# Designing a minibinder against a Thiorhodovibrio frisius acetyltransferase

The binder covers part of a β-sheet on an acetyltransferase from Thiorhodovibrio frisius, including an exposed strand edge, nearby hydrophobic loops and a charged rim. Every structure and binding effect here is computed, and none is measured.

Target: MLAMTACLGKARVNKDAEVTLDASALSPREAEDIAAILVSIEPWSRMDYNKQDLAKRIGTASDTDRSLSILARGRRVGLMRIREPWLLGPLISIFAVFPEYQGQGIGRRALVAFEHNGPEDWRNIWLTVSTFNQSALAFYRRCGFAQVGLLEGLVGDGWDEILMRKLHAIRCQNGDRT

Starting binder: DDTVRYELYANAFGREWTIDITLPRSVADRDNGIDMDEIAFALFIHAIEKLIERGDGKPASIFRRLVQRLYNRQVRRR

The two are predicted to dock like this:
């Protein structure tokens, strides 16, 4: 928490700043600081997430799962976590812009960078969103994701997830986009 | 859109989950070999992983490793 809080508390970036994705491994301390931020914002703040388990997840890389730091002007302003391969394209399992940097178009630019950096043979980009997270649903719809499924959770739990899919716009929409 | 509902159960490590997955038939990508059952199973595995992380971070890590192993088998089944 400490290092990330200090970095985020004073930083501002303009709307035109380049947003990049960085696959460098996170140290255990960096992962803990990021997890502390995530549990303080929706959707994680409403869910009973264990901070230490979340830190371990985001700090762990494997052949199929990796974390990407979202950078603006050399500062970490958010995180994406990706599972690939998944159904003809990646699953985004975590996607957050840290609170101080929200409302600045960083999320959209991070998705654009992710799609641009992706292999040409992606057909889909997938994610799930908790049904109570209306701001994320609206954001993903504006970014071209469509709701294509519903996952209803444990009996009596009340936490449902919406499956969303973006067809990889360059190749799936009109065939001629470049 | 015509939909299919899957009722899926997991019973492991002293825990029981029931997960309902509703998918439109149009989500399948028949020309590229992705059918409804593959999507439902991938979502089921993903949902189990999320449930472990939401309120069950205290259970043994072996369950999390089992979910990862099931995922790895799915992606190599082609």
């Amino acid at each position: 928490m400490l290092a990330m809080t200090a970095c985020l508390g004073k930083a501002r970036v303009n709307k035109d700043a380049e947003v990049t994705l960085d696959a460098s491994a996170l140290s255990p301390r960096e992962a803990e600081d990021i997890a502390a931020i995530l549990v303080s914002i929706e959707p994680w703040s409403r869910m009973d997430y264990n901070k230490q388990d979340l830190a371990k997840r985001i700090g762990t890389a494997s052949d199929t799962d990796r974390s990407l730091s979202i950078l603006a002007r050399g500062r970490r302003v958010g995180l994406m976590r990706i599972r690939e391969p998944w159904l003809l394209g990646p699953l985004i399992s975590i996607f957050a812009v840290f609170p101080e940097y929200q409302g600045q178009g960083i999320g959209r630019r991070a998705l654009v960078a992710f799609e641009h950096n992706g292999p040409e043979d992606w057909r889909n980009i997938w994610l799930t969103v908790s049904t109570f997270n209306q701001s994320a649903l609206a954001f993903y719809r504006r970014c071209g994701f469509a709701q294509v499924g519903l996952l209803e959770g444990l009996v009596g739990d009340g936490w449902d997830e919406i499956l969303m899919r973006k067809l990889h716009a360059i190749r799936c929409q009109n065939g001629d986009r470049t | 859109d015509d939909t299919v509902r899957y009722e899926l159960y997991a019973n492991a490590f002293g825990r029981e989950w029931t997960i309902d997955i509703t998918l439109p038939r149009s989500v399948a990508d028949r020309d590229n070999g992705i059918d409804m059952d593959e999507i439902a199973f991938a979502l089921f595995i993903h949902a189990i992983e999320k449930l472990i992380e939401r309120g069950d971070g205290k259970p043994a890590s072996i369950f999390r490793r089992l979910v990862q192993r099931l995922y790895n088998r799915q992606v190599r089944r082609r």

Each step edits the best design so far and is compared with it.

## The helices and the edge strand

Step 1. How does V75->A rate for binding?

Prediction: Harmful, most likely. V75, in the binder's second helix, rests on target P85. Alanine may be too short to reach it, though the variant yields no reliable pose to check.

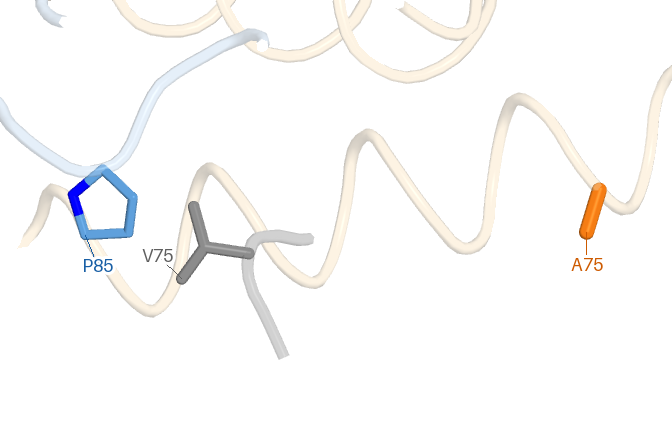
V75->A near target P85, overlaid on the earlier pose, with the old side chain gray, the new orange and target residues blue. Throughout, dashed lines are the polar contacts of just the one model drawn; the text follows the consensus of the predictions, so the two can differ.

Step 2. Does T22->A disrupt association?

Prediction: Yes, severely. Binder T22 pairs its backbone with target L150, and the variant has no trustworthy placement. Alanine keeps those backbone groups but favors strands less, so it may loosen the pairing.

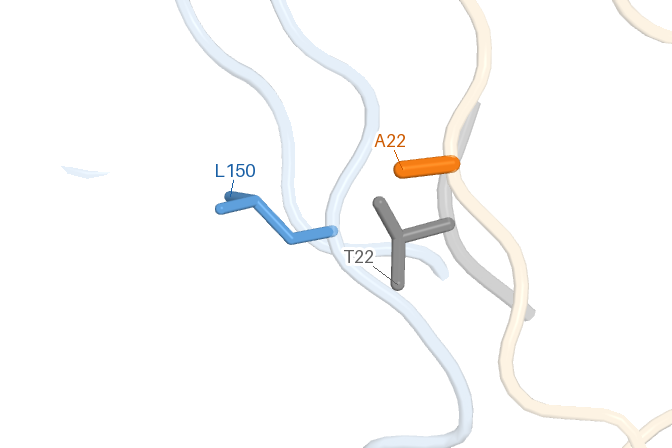
T22->A beside target L150.

Step 3. If the binder acquires T18->V/L43->M, which way does binding move?

Prediction: Downward, most likely. On the binder's strand, T18 grazes target E152 and G153, while L43, in its first helix, sits against target W86, L151 and L163. The new pose is uncertain, and neither edit can be blamed alone.

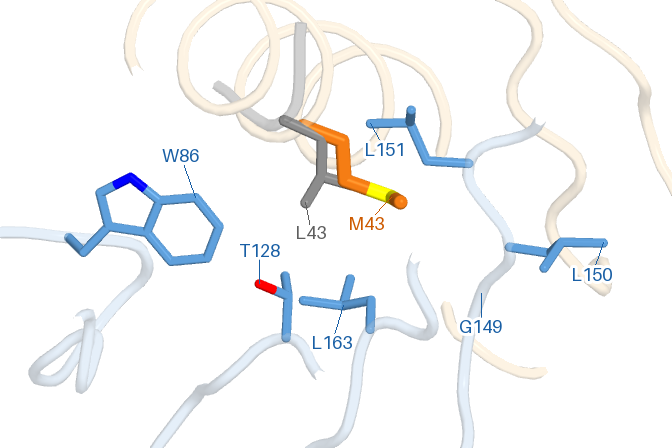
L43->M among target W86, T128, L151 and L163.

Step 4. What is the verdict on A42->D?

Prediction: Very harmful. Binder A42 nestles against target W86 and L87. No dependable pose emerges, but burying a charge against these hydrophobic residues is probably costly.

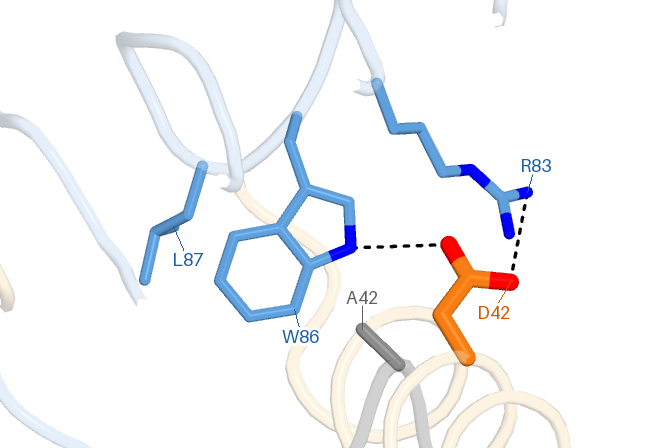
A42->D near target R83, W86 and L87.

## The paired strand and the loop beyond

Step 5. Does P24->F disrupt association?

Prediction: No, it promotes association, and the edit is kept. Binder P24 leans on target V148, whereas F24 touches Q147 and forms a backbone hydrogen bond with V148. Proline lacks an amide hydrogen, so replacing it plausibly extends the strand pairing.

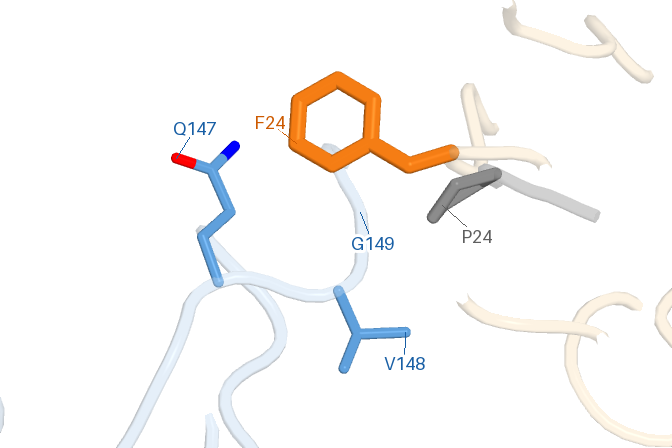
P24->F beside target Q147, V148 and G149.

Step 6. Where would I19->A/I34->Y take binding?

Prediction: Upward, and both edits carry forward. Binder strand position 19 still meets target L151 and L154, and loop position 34 still covers target L87 and L88. Elsewhere, binder K50 gains a salt bridge to target E161. The edits share the credit.

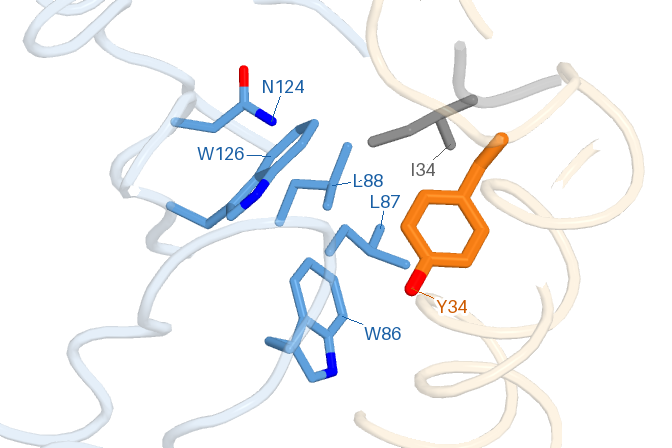
I34->Y near target W86, L87, L88, N124 and W126.

Step 7. How does D20->R rate?

Prediction: Neutral, most likely, so D20 stays. Both binder residues pair with the backbone of target E152, and arginine also lies against that residue. The backbone seems to matter more here than the charge.

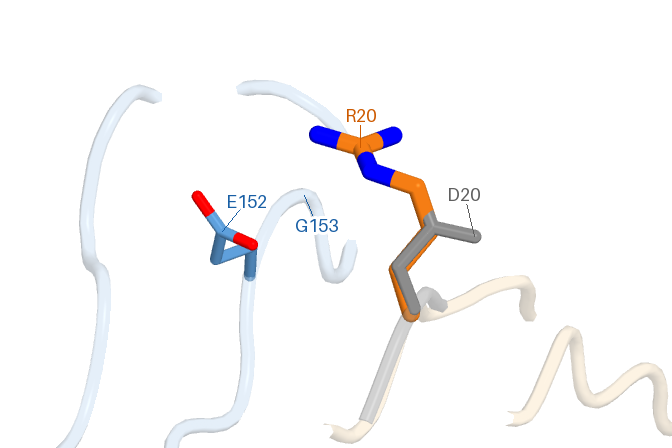
D20->R beside target E152 and G153.

## Around the border of the interface

Step 8. Does F44->H disrupt association?

Prediction: Yes, sharply. F44, in the binder's first helix, presses on target L154, while histidine holds no lasting contact. The pose shifts, and binder A19 and L51 also leave L154. A polar ring probably unsettles this hydrophobic cluster.

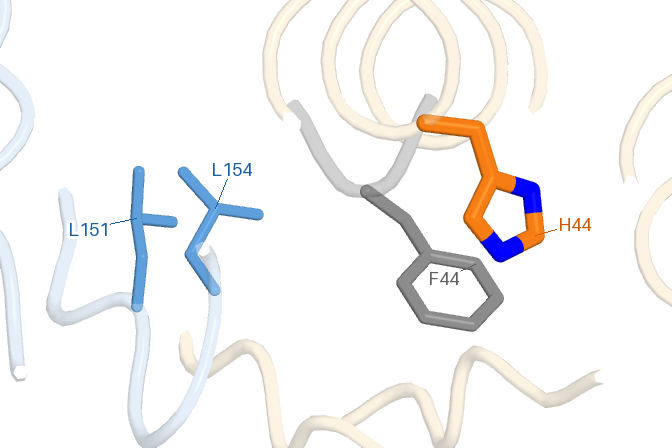
F44->H near target L151 and L154.

Step 9. Suppose the binder takes D31->E: where does binding go?

Prediction: Probably nowhere, and D31 remains. This binder loop residue makes a salt bridge and a backbone hydrogen bond with target R123. Glutamate keeps neither, suggesting that these links contribute little.

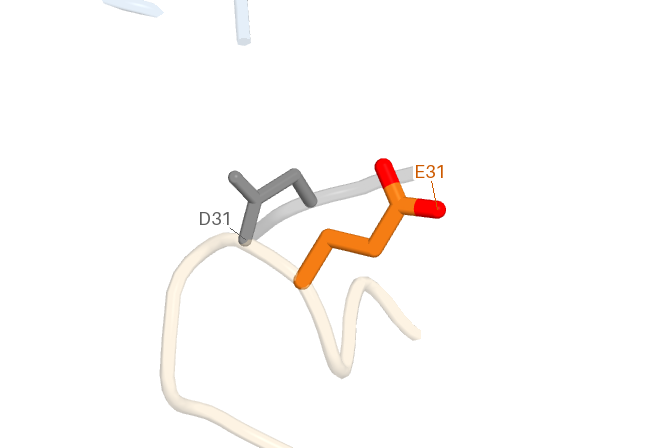
D31->E, with the old binder overlaid on the new pose and no target residue close enough to draw.

Step 10. How should A19->K/Y34->F be judged?

Prediction: Strongly harmful. Binder A19 adjoins target L151 and L154, and Y34 covers target L87 and L88. A charge among leucines may be the trouble, or the lost tyrosine hydroxyl. The edits come together and leave no credible pose, so the cause is unresolved.

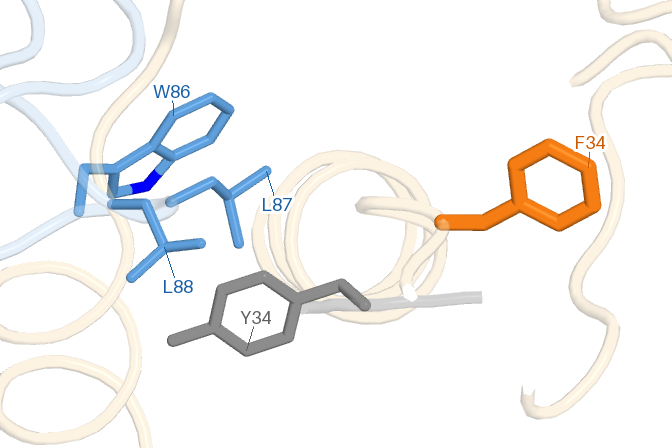
Y34->F near target W86, L87 and L88, overlaid on the earlier pose.

Step 11. Does E49->D/Y71->H disrupt association?

Prediction: No, association is about the same, and neither edit is adopted. The shorter acid at binder position 49 preserves the salt bridge to target R83. Histidine gives up binder Y71's packing and hydrogen bond with target W86, which appear dispensable in this combination.

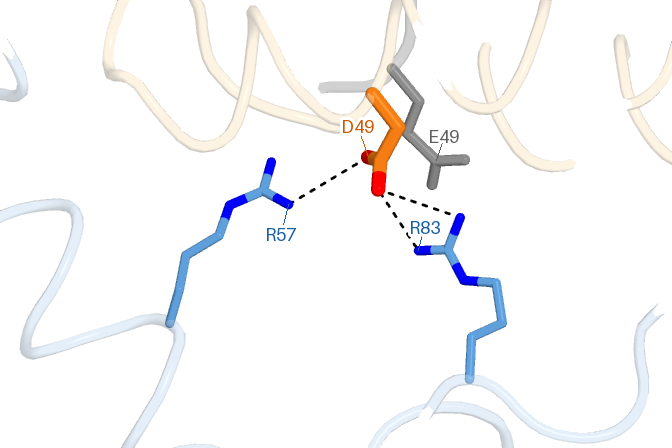
E49->D near target R57 and R83.

Step 12. Which way would I21->V/F24->V move binding?

Prediction: It probably stays flat, so I21 and F24 remain. Binder V21 still touches target L151, and V24 retains the packing and backbone bond with target V148. This supports the idea that position 24 needs an amide hydrogen more than a ring.

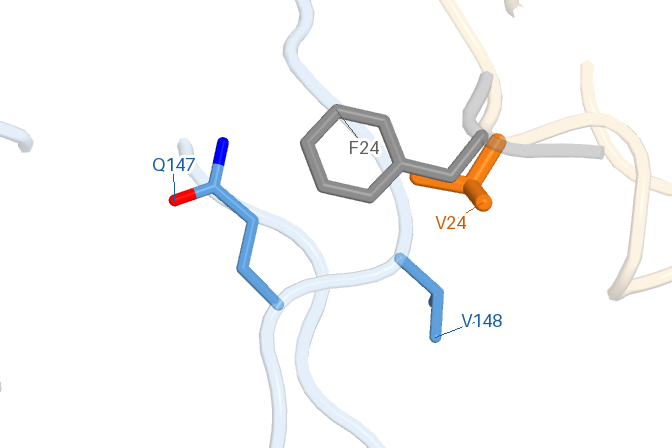
F24->V beside target Q147 and V148.

## The first helix against the sheet

Step 13. How does L43->I rate?

Prediction: Very harmful. Binder L43 contacts target L151 and L163, while isoleucine trades L151 for W86. Branching next to the backbone may limit its reach toward the sheet and suit the helix poorly.

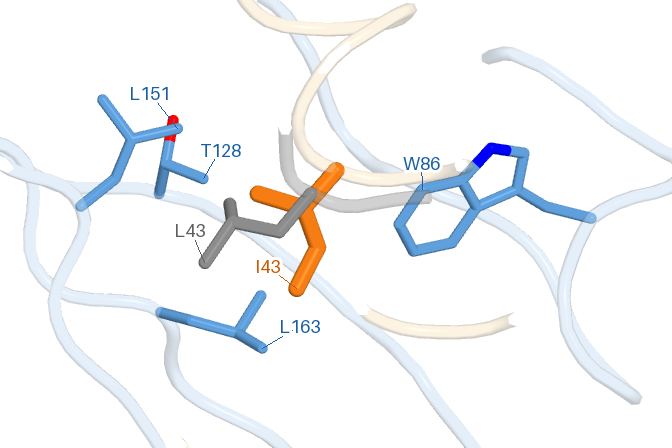
L43->I among target W86, T128, L151 and L163.

Step 14. Does L43->F disrupt association?

Prediction: No, association improves, and F43 is kept. The binder's ring retains leucine's contacts with target L151 and L163 and adds T128, G149, L150 and E161. It appears to fill a broad hollow, so shape counts as well as hydrophobicity.

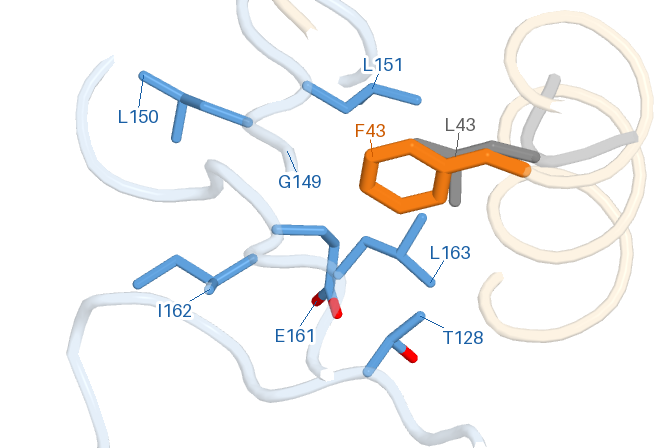
L43->F among target T128, G149, L150, L151, E161, I162 and L163.

Step 15. If H46->Y is added, where does binding head?

Prediction: Probably nowhere, and H46 stays. Either binder ring lies against target L91 and T128, but tyrosine lacks histidine's hydrogen bond to T128. Packing may be this position's main job.

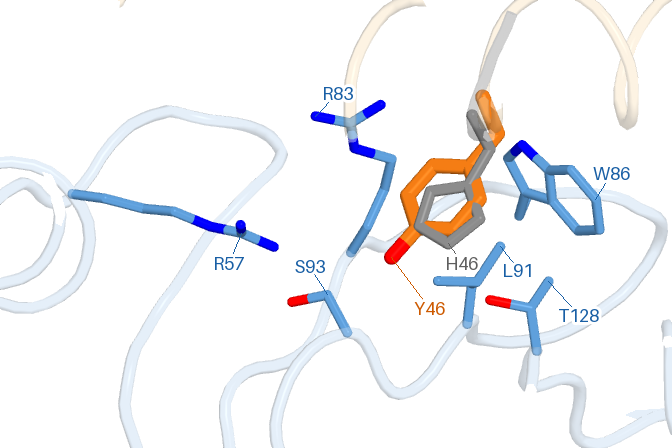
H46->Y near target R57, R83, W86, L91, S93 and T128.

## Loop, strand and helix end

Step 16. What is the verdict on N32->G/A42->G?

Prediction: Harmful, most likely. The binder's loop loses N32's hydrogen bond to target N124. In its helix, G42 only brushes target W86, where alanine met both W86 and L87. Lost contacts and glycine's flexibility could each contribute, and the edits cannot be separated.

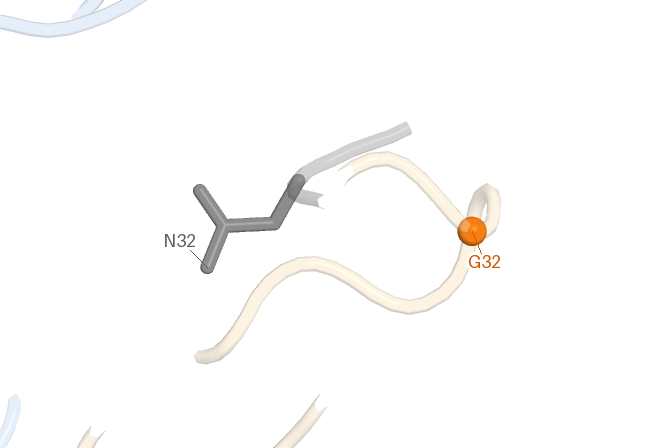
N32->G, with the old binder overlaid on the new pose and no target residue near enough to show.

Step 17. Does T22->W disrupt association?

Prediction: Yes, association weakens. Binder W22 keeps the backbone bond to target L150 and adds packing and a hydrogen bond with E152. However, binder F43 loses target G149 and L150, and binder S26 loses target R165. Bulk here may disturb the fit nearby.

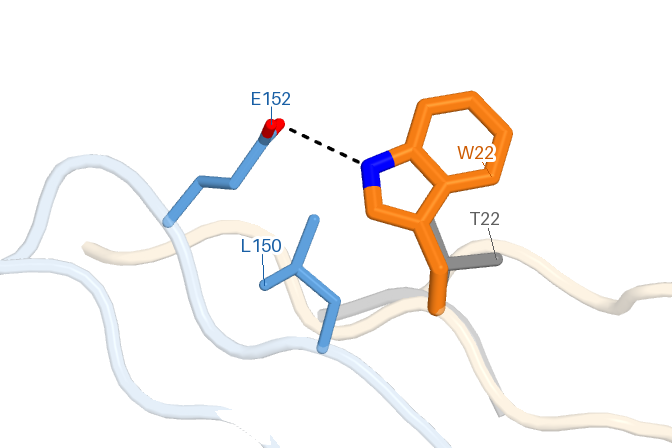
T22->W beside target L150 and E152.

Step 18. Which direction would K50->F send binding?

Prediction: Downward, most likely. Binder K50 forms a salt bridge with target E161 and hydrogen bonds with T128 and Y49. Phenylalanine instead meets target L2 and R57 in a shifted pose. Those contacts apparently cannot replace lysine's polar links.

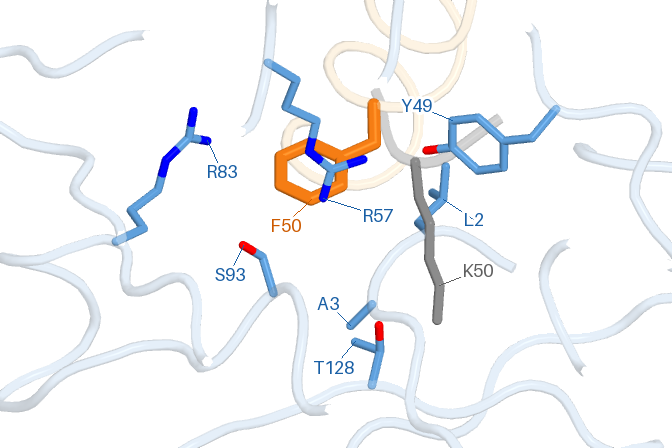
K50->F near target L2, A3, Y49, R57, R83, S93 and T128.

## What this target wants

The best design overall comes from step 14 and carries I19->A/P24->F/I34->Y/L43->F. Its modelled interface is confident, and it is predicted to bind far better than the starting binder.

Final binder: DDTVRYELYANAFGREWTADITLFRSVADRDNGYDMDEIAFAFFIHAIEKLIERGDGKPASIFRRLVQRLYNRQVRRR

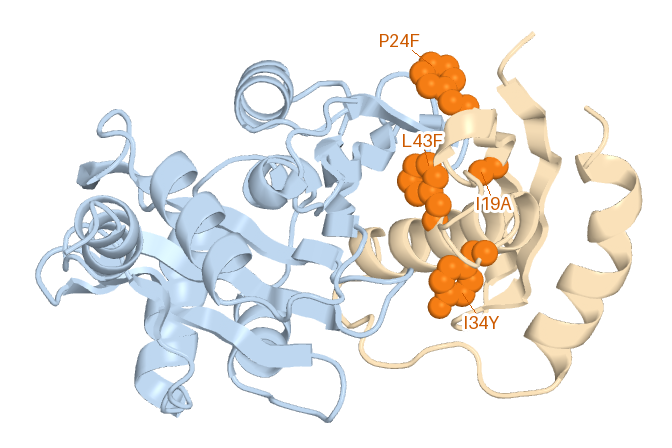
The final complex, with the target pale blue, the binder pale orange and side chains that differ from the start as orange spheres.

The predictions favor a binder strand whose positions 20, 22 and 24 pair with the backbones of target E152, L150 and V148. Position 20 accepts either charge, 22 prefers threonine to alanine or tryptophan, and 24 does better without proline.

On the binder's first helix, they favor phenylalanine at 43 over the target's sheet, phenylalanine at 44 against target L154, and a small nonpolar residue at 42 against target W86 and L87. Position 46 accepts histidine or tyrosine, and lysine at 50 complements target E161. Elsewhere on the binder, A19 and Y34 are favored as a pair against the target's leucines, and valine is preferred to alanine at 75.

The clearest things to avoid in the binder are aspartate at 42, isoleucine at 43, histidine at 44, alanine at 22, and lysine at 19 combined with phenylalanine at 34.